Designing a minibinder against a Micrococcaceae GNAT family N-acetyltransferase

A leucine flanked by prolines on a surface loop is the most distinctive residue of this site on a GNAT family N-acetyltransferase from Micrococcaceae. Beside the loop lie helices that mix further leucines with acidic side chains. All structures and binding changes described here are computed predictions, and none has been measured.

Target sequence: MTFIVRRARPDEYGNIGQLTLTGFGHLEPGASLPDEERLALLLDAEGRDHQGVLLVAEGTDGGLLGTASIFPHGVPYARQARAGEAELRLLAVLPAARKQGLGAALLAEGAKIAAEWGAERLVLDTGQHNLRSQRLYVRFGFEHRPERDVHREPPKVPLSVFTLDLPHRSGPAAAASRLGAATESRDNAVV

Starting minibinder, 92 residues: DEDEEEERYLLRLLLLMIRLHRRLLRRYRRLRRAARDADAADGADARRRRRASRHGRRQVQNAFGNIRFVADVLAVARRLIERRRRRRDRDG

Backbone model:
């Protein structure tokens, strides 16, 4: 299957929110329903792209097939990341597009972005029983960190936390890139 | 049975969507107010005002799109619940 991974455009935010819900299956009969706060998070593509980078996987026909969010440490949507880490959240691939490398491609681009930010690790979590996602993460190179797992009150499922060590980026180029991104404002950009 | 379980699921989904719809409406109203306040702000140059206005309009448009999506899901859930009840009434 041919696809590309790229940053979302602002005119795609509505579609991405809906895609995220479809990819997790939250609105299908028989599925465990998320709470209102989680649904609001899933729909908030603008907030996701504002606090970090919102990625999409785009097929050859221009259709969006998957999405993921990458957050730096310290923003409101990052819940597991510690200092020196970036966090990947809300990875979703449409059911018909699964098992064709889209999940791995989104993880790879997320890891690249995190490394460009200077993060030492990329962190994510998933439900304790979400074995499909956990197999993807382990196959990609993530390691389960049981000491970081999160207990939650039923009906919420406990979270298993996984980390990926990132290659070190050192020297002036990495520092300049982080400073350039942080010091440039949307006021200075046209488009 | 399966019909009762599916109706309970649809009722839970309906209630969840109603709560989400209320939450999105509150956010939309806040964004509308913030956009009006930004448009009325004194002391900003014209370029800064134009950028703030574009950002505010995009925020409002995105919030409205989410409201419409949730309203559509609500309408579907209500229709499916109604159809199941009509079938049950005819069969019972």
């Amino acid at each position: 299957m041919t696809f590309i991974v790229r940053r979302a455009r602002p005119d795609e935010y509505g579609n991405i929110g809906q895609l995220t819900l479809t990819g997790f299956g939250h609105l299908e009969p028989g599925a465990s329903l998320p709470d209102e706060e989680r649904l609001a998070l899933l729909l908030d593509a603008e907030g996701r792209d504002h606090q970090g980078v919102l990625l999409v996987a785009e097929g050859t026909d221009g259709g969006l097939l998957g999405t993921a969010s990458i957050f730096p440490h310290g923003v409101p949507y990052a819940r597991q990341a510690r200092a020196g880490e970036a966090e990947l959240r809300l990875l979703a691939v449409l059911p018909a597009a699964r098992k064709q490398g889209l999940g791995a491609a989104l993880l790879a681009e997320g890891a690249k972005i995190a490394a460009e930010w200077g993060a030492e690790r990329l962190v994510l979590d998933t439900g304790q029983h979400n074995l499909r996602s956990q197999r993807l993460y382990v196959r990609f190179g993530f390691e389960h960190r049981p000491e970081r797992d999160v207990h939650r009150e039923p009906p919420k499922v406990p979270l298993s936390v996984f980390t990926l060590d990132l290659p070190h980026r050192s020297g002036p180029a990495a520092a300049a890139s982080r400073l350039g991104a942080a010091t440039e404002s949307r006021d200075n950009a046209v488009v | 049975d399966e019909d009762e379980e599916e109706e309970r699921y649809l009722l839970r989904l309906l209630l969840l969507m109603i709560r989400l719809h209320r939450r999105l409406l509150r956010r939309y109203r806040r964004l509308r107010r913030a956009a009006r306040d930004a448009d009325a702000a004194d002391g900003a140059d014209a370029r800064r005002r134009r950028r703030a206005s574009r950002h505010g309009r995009r925020q409002v448009q995105n919030a409205f799109g989410n409201i419409r999506f949730v309203a559509d899901v609500l309408a579907v859930a209500r229709r499916l619940i109604e159809r199941r009840r009509r079938r049950r009434d005819r069969d019972g």

The binder presents two helices. On the first, Tyr9 and Leu13 meet the target loop around Leu33, while Leu16, Met17 and Leu20 gather at target Leu39, and Arg19 and Arg23 face target Glu36. On the second, Gln59 touches target Glu46, Asn62 target Tyr13, and Phe69 target Gln18, Leu21 and Leu43. Every edit is to the binder, and each variant is compared with its parent, the best design up to that point.

(1) Tyr9Arg is expected to leave affinity about the same. The tyrosine hydrogen-bonds to the backbone of target Leu27 and Glu28 and rests against Glu28, Pro29 and Leu33. Arginine bonds to the backbone of target His26, Glu28 and Ala31 and still reaches Pro29 and Leu33, so a long hydrogen-bond donor seems able to stand in for the ring. Binder Glu6 gains loop contacts while Leu16 and Arg23 lose some packing. The starting design remains the parent.

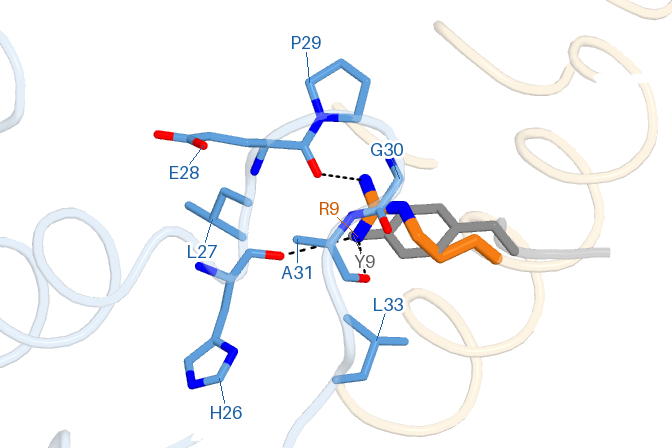
Tyr9Arg beside the target loop from His26 to Leu33, with the old side chain gray, the new one orange and target residues blue. Here and below, any dashes link polar atoms that lie close in one sampled model; a bond that most other predictions lack is treated as absent in the text.

(2) Leu16Ala with Asn66Asp is expected to reduce affinity sharply, and both edits are dropped. In the parent, Leu16 lies against target Leu33, Asp35, Glu36 and Leu39, and Asn66 grazes target Leu43. The variant has no reliable binding mode. Lost packing or a new negative charge near an acidic surface could be responsible, and the pairing does not separate them.

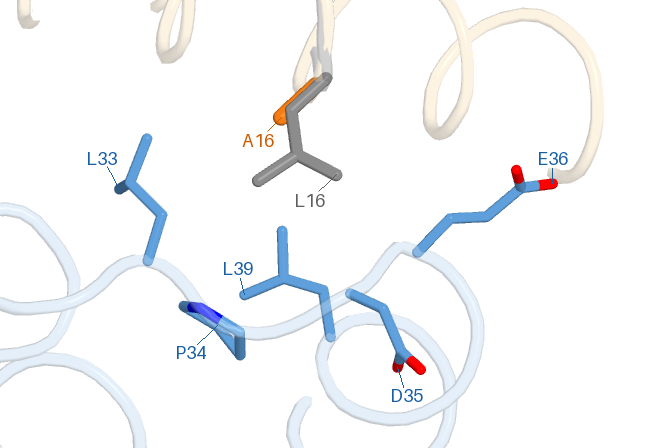
Leu16Ala, overlaid on the parent's pose, with target Leu33 through Glu36 and Leu39.

(3) Asn66Ser is expected to give a much weaker binder, which the model cannot place with confidence, and is set aside. The asparagine's slight contact with target Leu43 hardly explains so large an effect. Since serine adds no charge, the length or amide group of asparagine may matter.

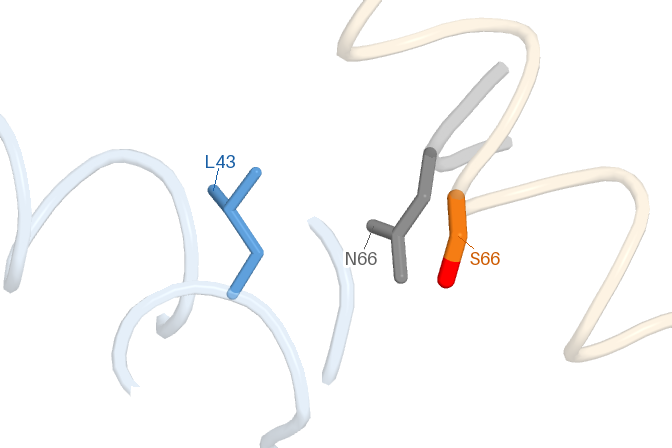
Asn66Ser next to target Leu43.

(4) Together, Tyr9Gln and Leu20Lys are expected to reduce affinity greatly, so the parent stands. No dependable complex emerges. Glutamine removes the ring from the target loop, and lysine puts a charge where leucine covers the nonpolar target residues Leu39 and Ala40. Either could be costly.

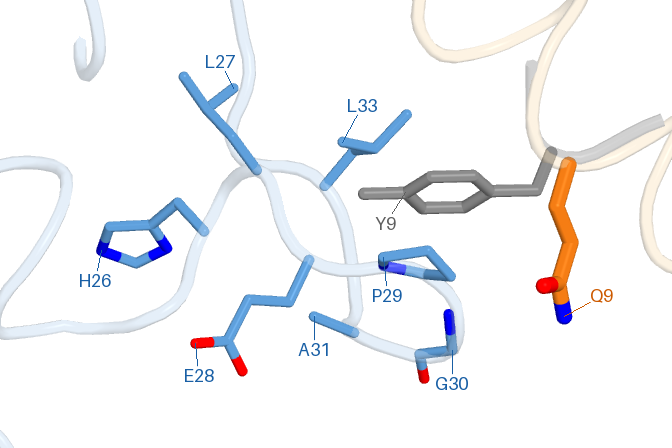
Tyr9Gln, superimposed on the parent's pose, along the target loop from His26 to Leu33.

(5) With Leu24Gly, the design is expected to be a far weaker binder, and the edit is discarded. Leu24 only brushes target Leu43, yet the variant's position on the target becomes uncertain. Glycine may loosen the first helix or remove support between the helices, although the contacts cannot establish this.

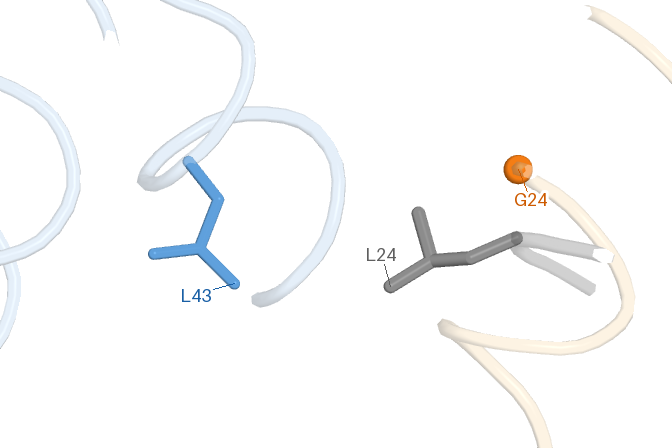
Leu24Gly near target Leu43.

(6) Tyr9Asn is expected to reduce affinity severely and is not kept. No convincing pose is found. Asparagine can donate hydrogen bonds, but it is probably too short to reach the target's loop backbone and lie along Pro29 and Leu33, as tyrosine and arginine both do.

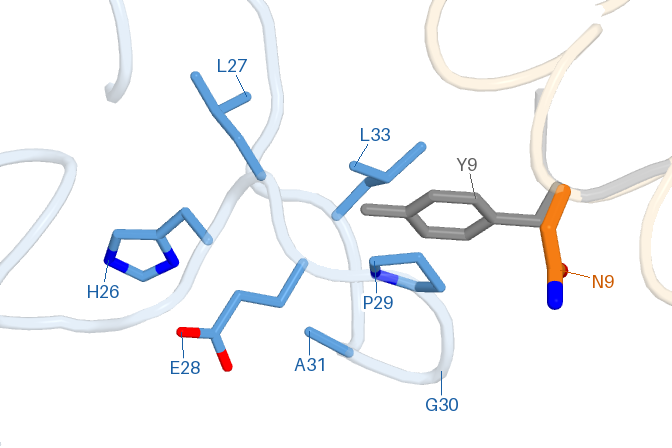
Tyr9Asn on the parent's pose, facing target residues His26 to Leu33.

(7) The variant carrying Tyr9Glu and Gln61Gly is expected to bind much more weakly, leaving the parent in place. Its docking is unresolved. Glutamate cannot donate hydrogen bonds to the loop backbone and may be repelled by target Glu28. Gln61 has no steady target contact, but glycine there could destabilize the second helix, so the cause remains open.

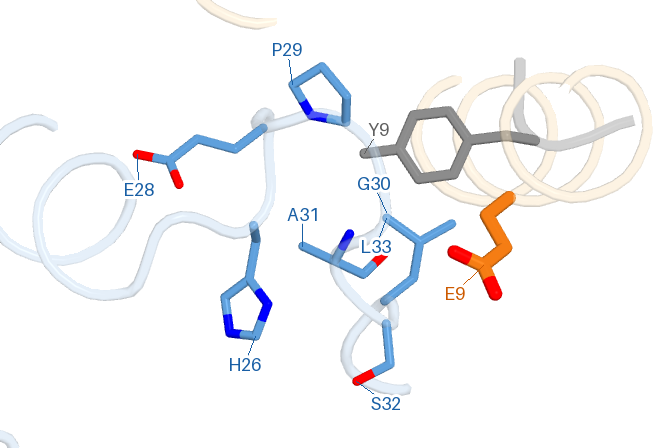
Tyr9Glu with target His26 and Glu28 through Leu33.

(8) Arg12Gly is expected to bring a large reduction in affinity and is rejected. The arginine makes only a glancing contact with target Leu33, which says little about why the variant lacks a trustworthy pose. Reduced helix stability, or less positive charge opposite an acidic site, may contribute.

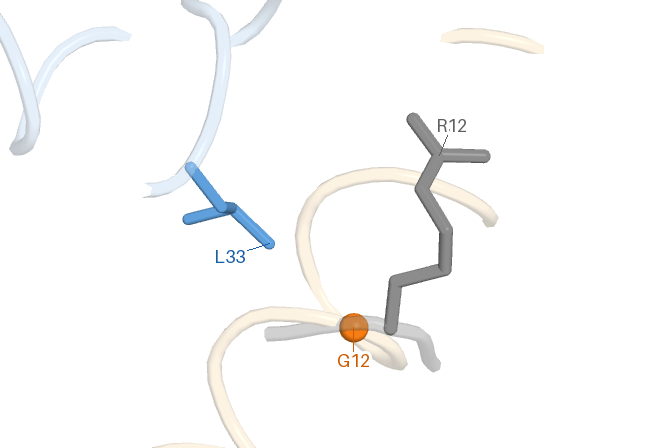
Arg12Gly beside target Leu33.

(9) Combining Leu16Gly and Phe69Thr is expected to make a much weaker binder, and the parent is retained. Leu16 spans the target surface from Leu33 to Leu39, while Phe69 covers target Gln18, Leu21 and Leu43. With both shortened, no clear binding mode remains. This parent may have too little other contact to spare bulk from both helices at once.

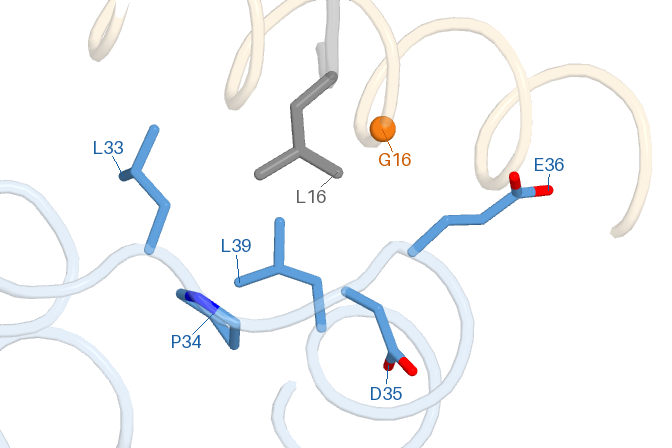
Leu16Gly, laid over the parent's pose, with target Leu33, Pro34, Asp35, Glu36 and Leu39.

(10) Arg23Tyr is expected to reduce affinity substantially and goes no further. The arginine lies against target Glu36 and Ala40, whereas the tyrosine variant cannot be positioned reliably. A neutral, rigid ring probably suits this acidic stretch less well than a flexible, positively charged chain.

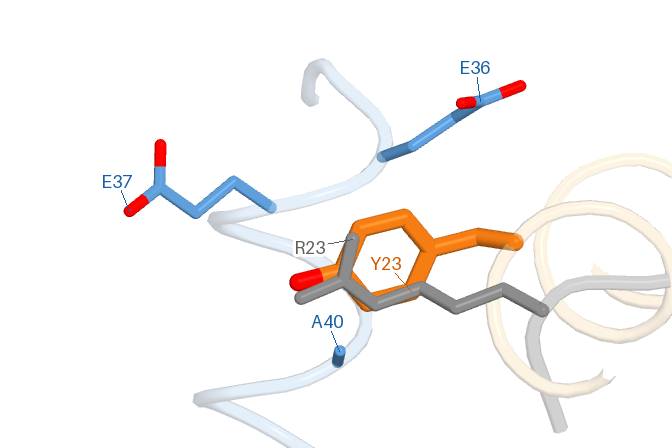
Arg23Tyr opposite target Glu36, Glu37 and Ala40.

(11) Tyr9Leu paired with Leu20Asn is expected to yield a far weaker binder, and neither edit is adopted. The complex is poorly defined. Leucine cannot reproduce the tyrosine's hydrogen bonds to the target loop, and asparagine brings a polar group to target Leu39 and Ala40. As with Leu20Lys, an accompanying edit obscures the contribution of position 20.

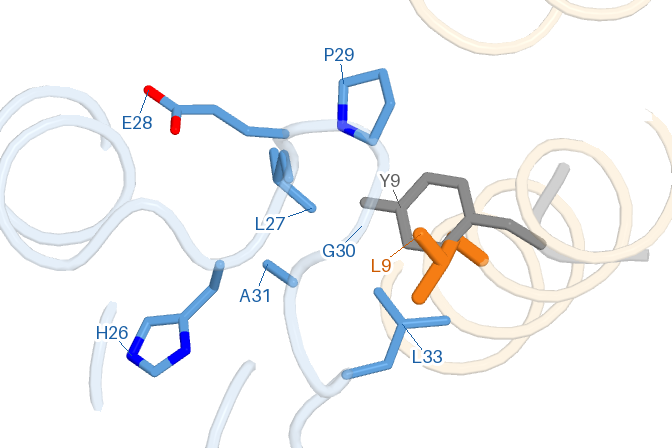
Tyr9Leu, placed on the parent's pose, by target His26 through Leu33.

(12) For Leu13Ala with Leu24Asp, affinity is expected to fall steeply, and the parent is unchanged. The model offers no secure pose. Alanine would withdraw the packing of Leu13 against target Leu33, and aspartate would place a charge near target Leu43. The loss with Leu24Gly alone makes position 24 a plausible contributor, without clearing position 13.

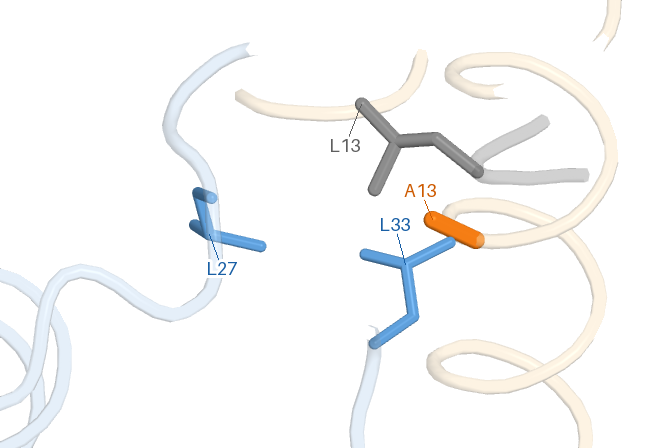
Leu13Ala with target Leu27 and Leu33.

(13) Phe69Thr with Glu82Ala is expected to reduce affinity, and the pair is left behind. The variant's placement is again uncertain. Glu82 makes no consistent target contact, so losing the ring against target Gln18, Leu21 and Leu43 is the more direct explanation in this parent, though an indirect effect of Glu82Ala cannot be excluded.

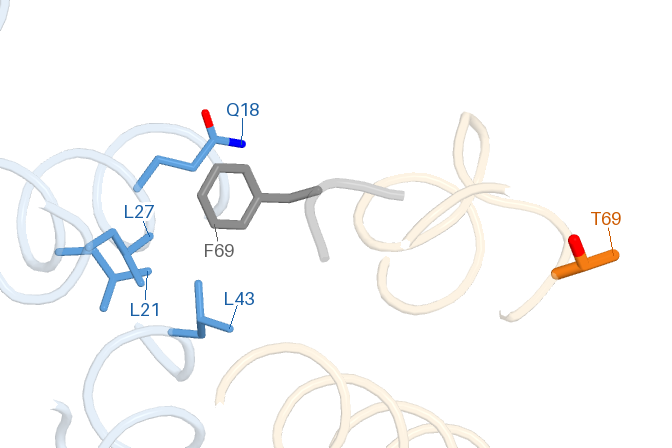
Phe69Thr, overlaid on the parent's pose, among target Gln18, Leu21, Leu27 and Leu43.

(14) Arg23His is expected to produce a much weaker binder and is not carried forward. No credible pose replaces the one in which arginine meets target Glu36 and Ala40. Histidine is shorter and mostly uncharged at neutral pH, so it probably offers little to the target's glutamate.

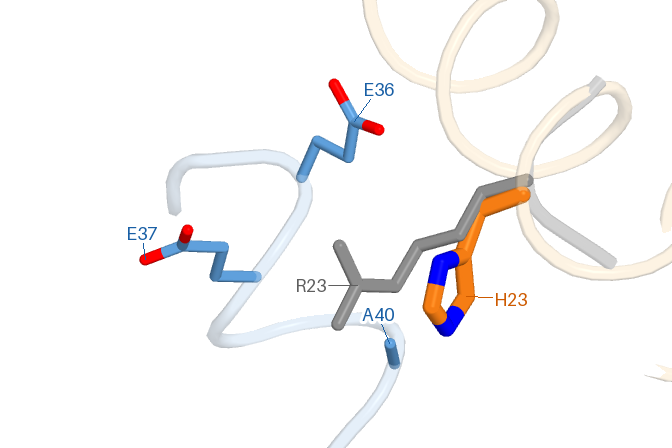
Arg23His, superimposed on the parent's pose, near target Glu36, Glu37 and Ala40.

(15) Arg23Ile is expected to reduce affinity by a wide margin, so arginine stays. Isoleucine might suit target Ala40, but it cannot pair with Glu36, and the variant has no settled binding mode. Taken with tyrosine and histidine, it suggests that this position needs reach and positive charge.

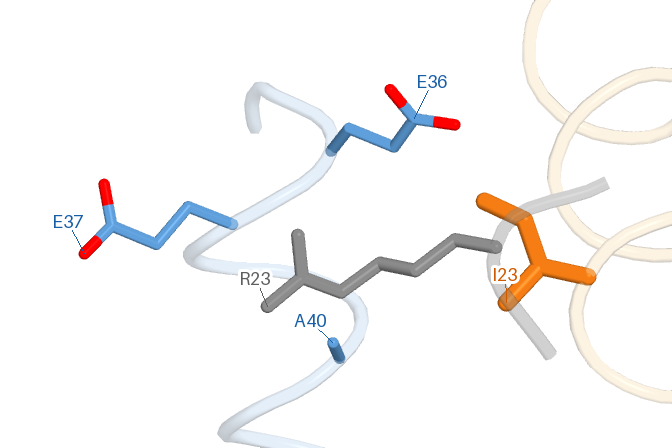
Arg23Ile facing target Glu36, Glu37 and Ala40.

(16) Gln59Arg with Gly65Ile is expected to enhance affinity, and this variant becomes the parent. Where glutamine simply rests on target Glu46, arginine adds a salt bridge. Isoleucine reaches target Gly14, whose lack of a side chain leaves room for it, and may also steady the binder helix. Binder Arg23 now forms a salt bridge with target Glu36, and Arg58 meets target Pro10 and Asp11, while Tyr9 and Leu16 give up some loop contacts. Both edits make chemical sense, but neither is tested alone.

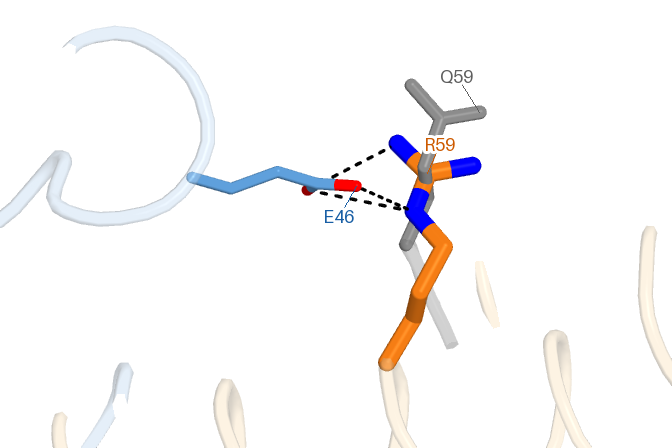
Gln59Arg beside target Glu46.

(17) Leu16Gly with Arg58Asn is expected to give a stronger binder, and both edits pass into the parent. Leucine's packing on target Glu36 and Leu39 dwindles to a faint contact with Glu36, and Asn58 keeps target Asp11 but leaves Pro10. Binder Leu13 gains target Asp35, Met17 gains Leu33, and Tyr9 moves from Leu33 to Pro155, while Arg59 loses its packing on Glu46. Shortening Leu16 accompanies large predicted losses in the starting design, but the edits from variant 16 may now hold the binder well enough for its first helix to resettle. The gain cannot be assigned to either new edit.

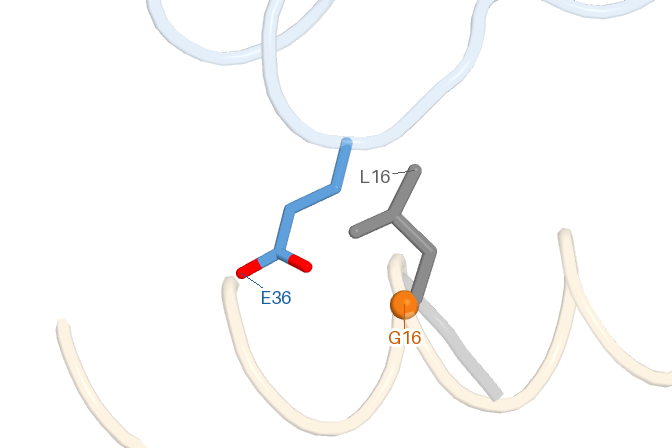
Leu16Gly near target Glu36, with the earlier binder laid onto the variant's pose.

(18) Phe69Thr, made alone, is expected to enhance affinity and is kept. In this parent the ring contacts target Gln18 and Leu43, and threonine retains only Leu43. Binder Asn66 loses a hydrogen bond to the Leu43 backbone, but Met17 gains target Leu39 and Ala77 gains target Leu33. The smaller residue may let the helices seat better on these leucines. The contrast with variants 9 and 13 suggests that its value depends on the edits around it.

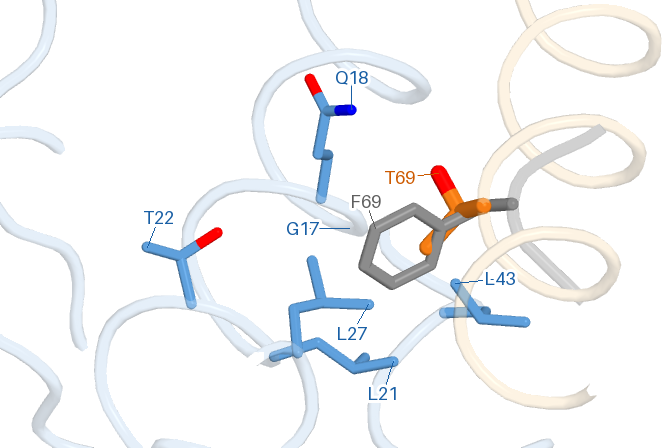
Phe69Thr with target Gly17, Gln18, Leu21, Thr22, Leu27 and Leu43.

Variant 18 is the best design overall, carrying Leu16Gly, Arg58Asn, Gln59Arg, Gly65Ile and Phe69Thr. It is expected to be a far stronger binder than the starting design, and its interface is predicted with confidence.

Final sequence: DEDEEEERYLLRLLLGMIRLHRRLLRRYRRLRRAARDADAADGADARRRRRASRHGRNRVQNAFINIRTVADVLAVARRLIERRRRRRDRDG

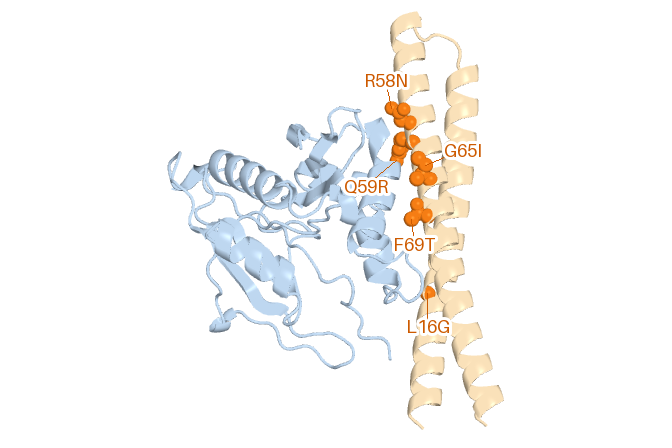
The whole final complex, with the target pale blue, the binder pale orange and the side chains that differ from the start as orange spheres.

The predictions favor a nonpolar core against the target's leucines. Binder Leu13, Met17, Ala77 and Leu80 surround target Leu33, and Met17, Leu20 and Val70 cover Leu39. Val73 and Val76 meet target Leu27, while Asn66 and Thr69 meet Leu43. Toward the target's N-terminal end, binder Ile65 rests on Gly14, and Asn62 hydrogen-bonds to the backbone of Pro10 and Gly14. Long, positively charged side chains are favored opposite the glutamates, with binder Arg19 and Arg23 pairing with target Glu36, and Arg27 and Arg59 with Glu46. Several of these roles rest on modelled contacts alone.

Judged in the starting design, the predictions favor a long hydrogen-bond donor such as tyrosine or arginine at binder position 9. They argue against neutral replacements for Arg23, glycine at 12 or 24, and serine at 66, and, less conclusively, against polar residues at 20 or added acids near the site. Small side chains at 16 and 69 are favored only in designs that already carry Arg59 and Ile65, so the bulk this target accepts at those positions appears to depend on how the rest of the binder is held.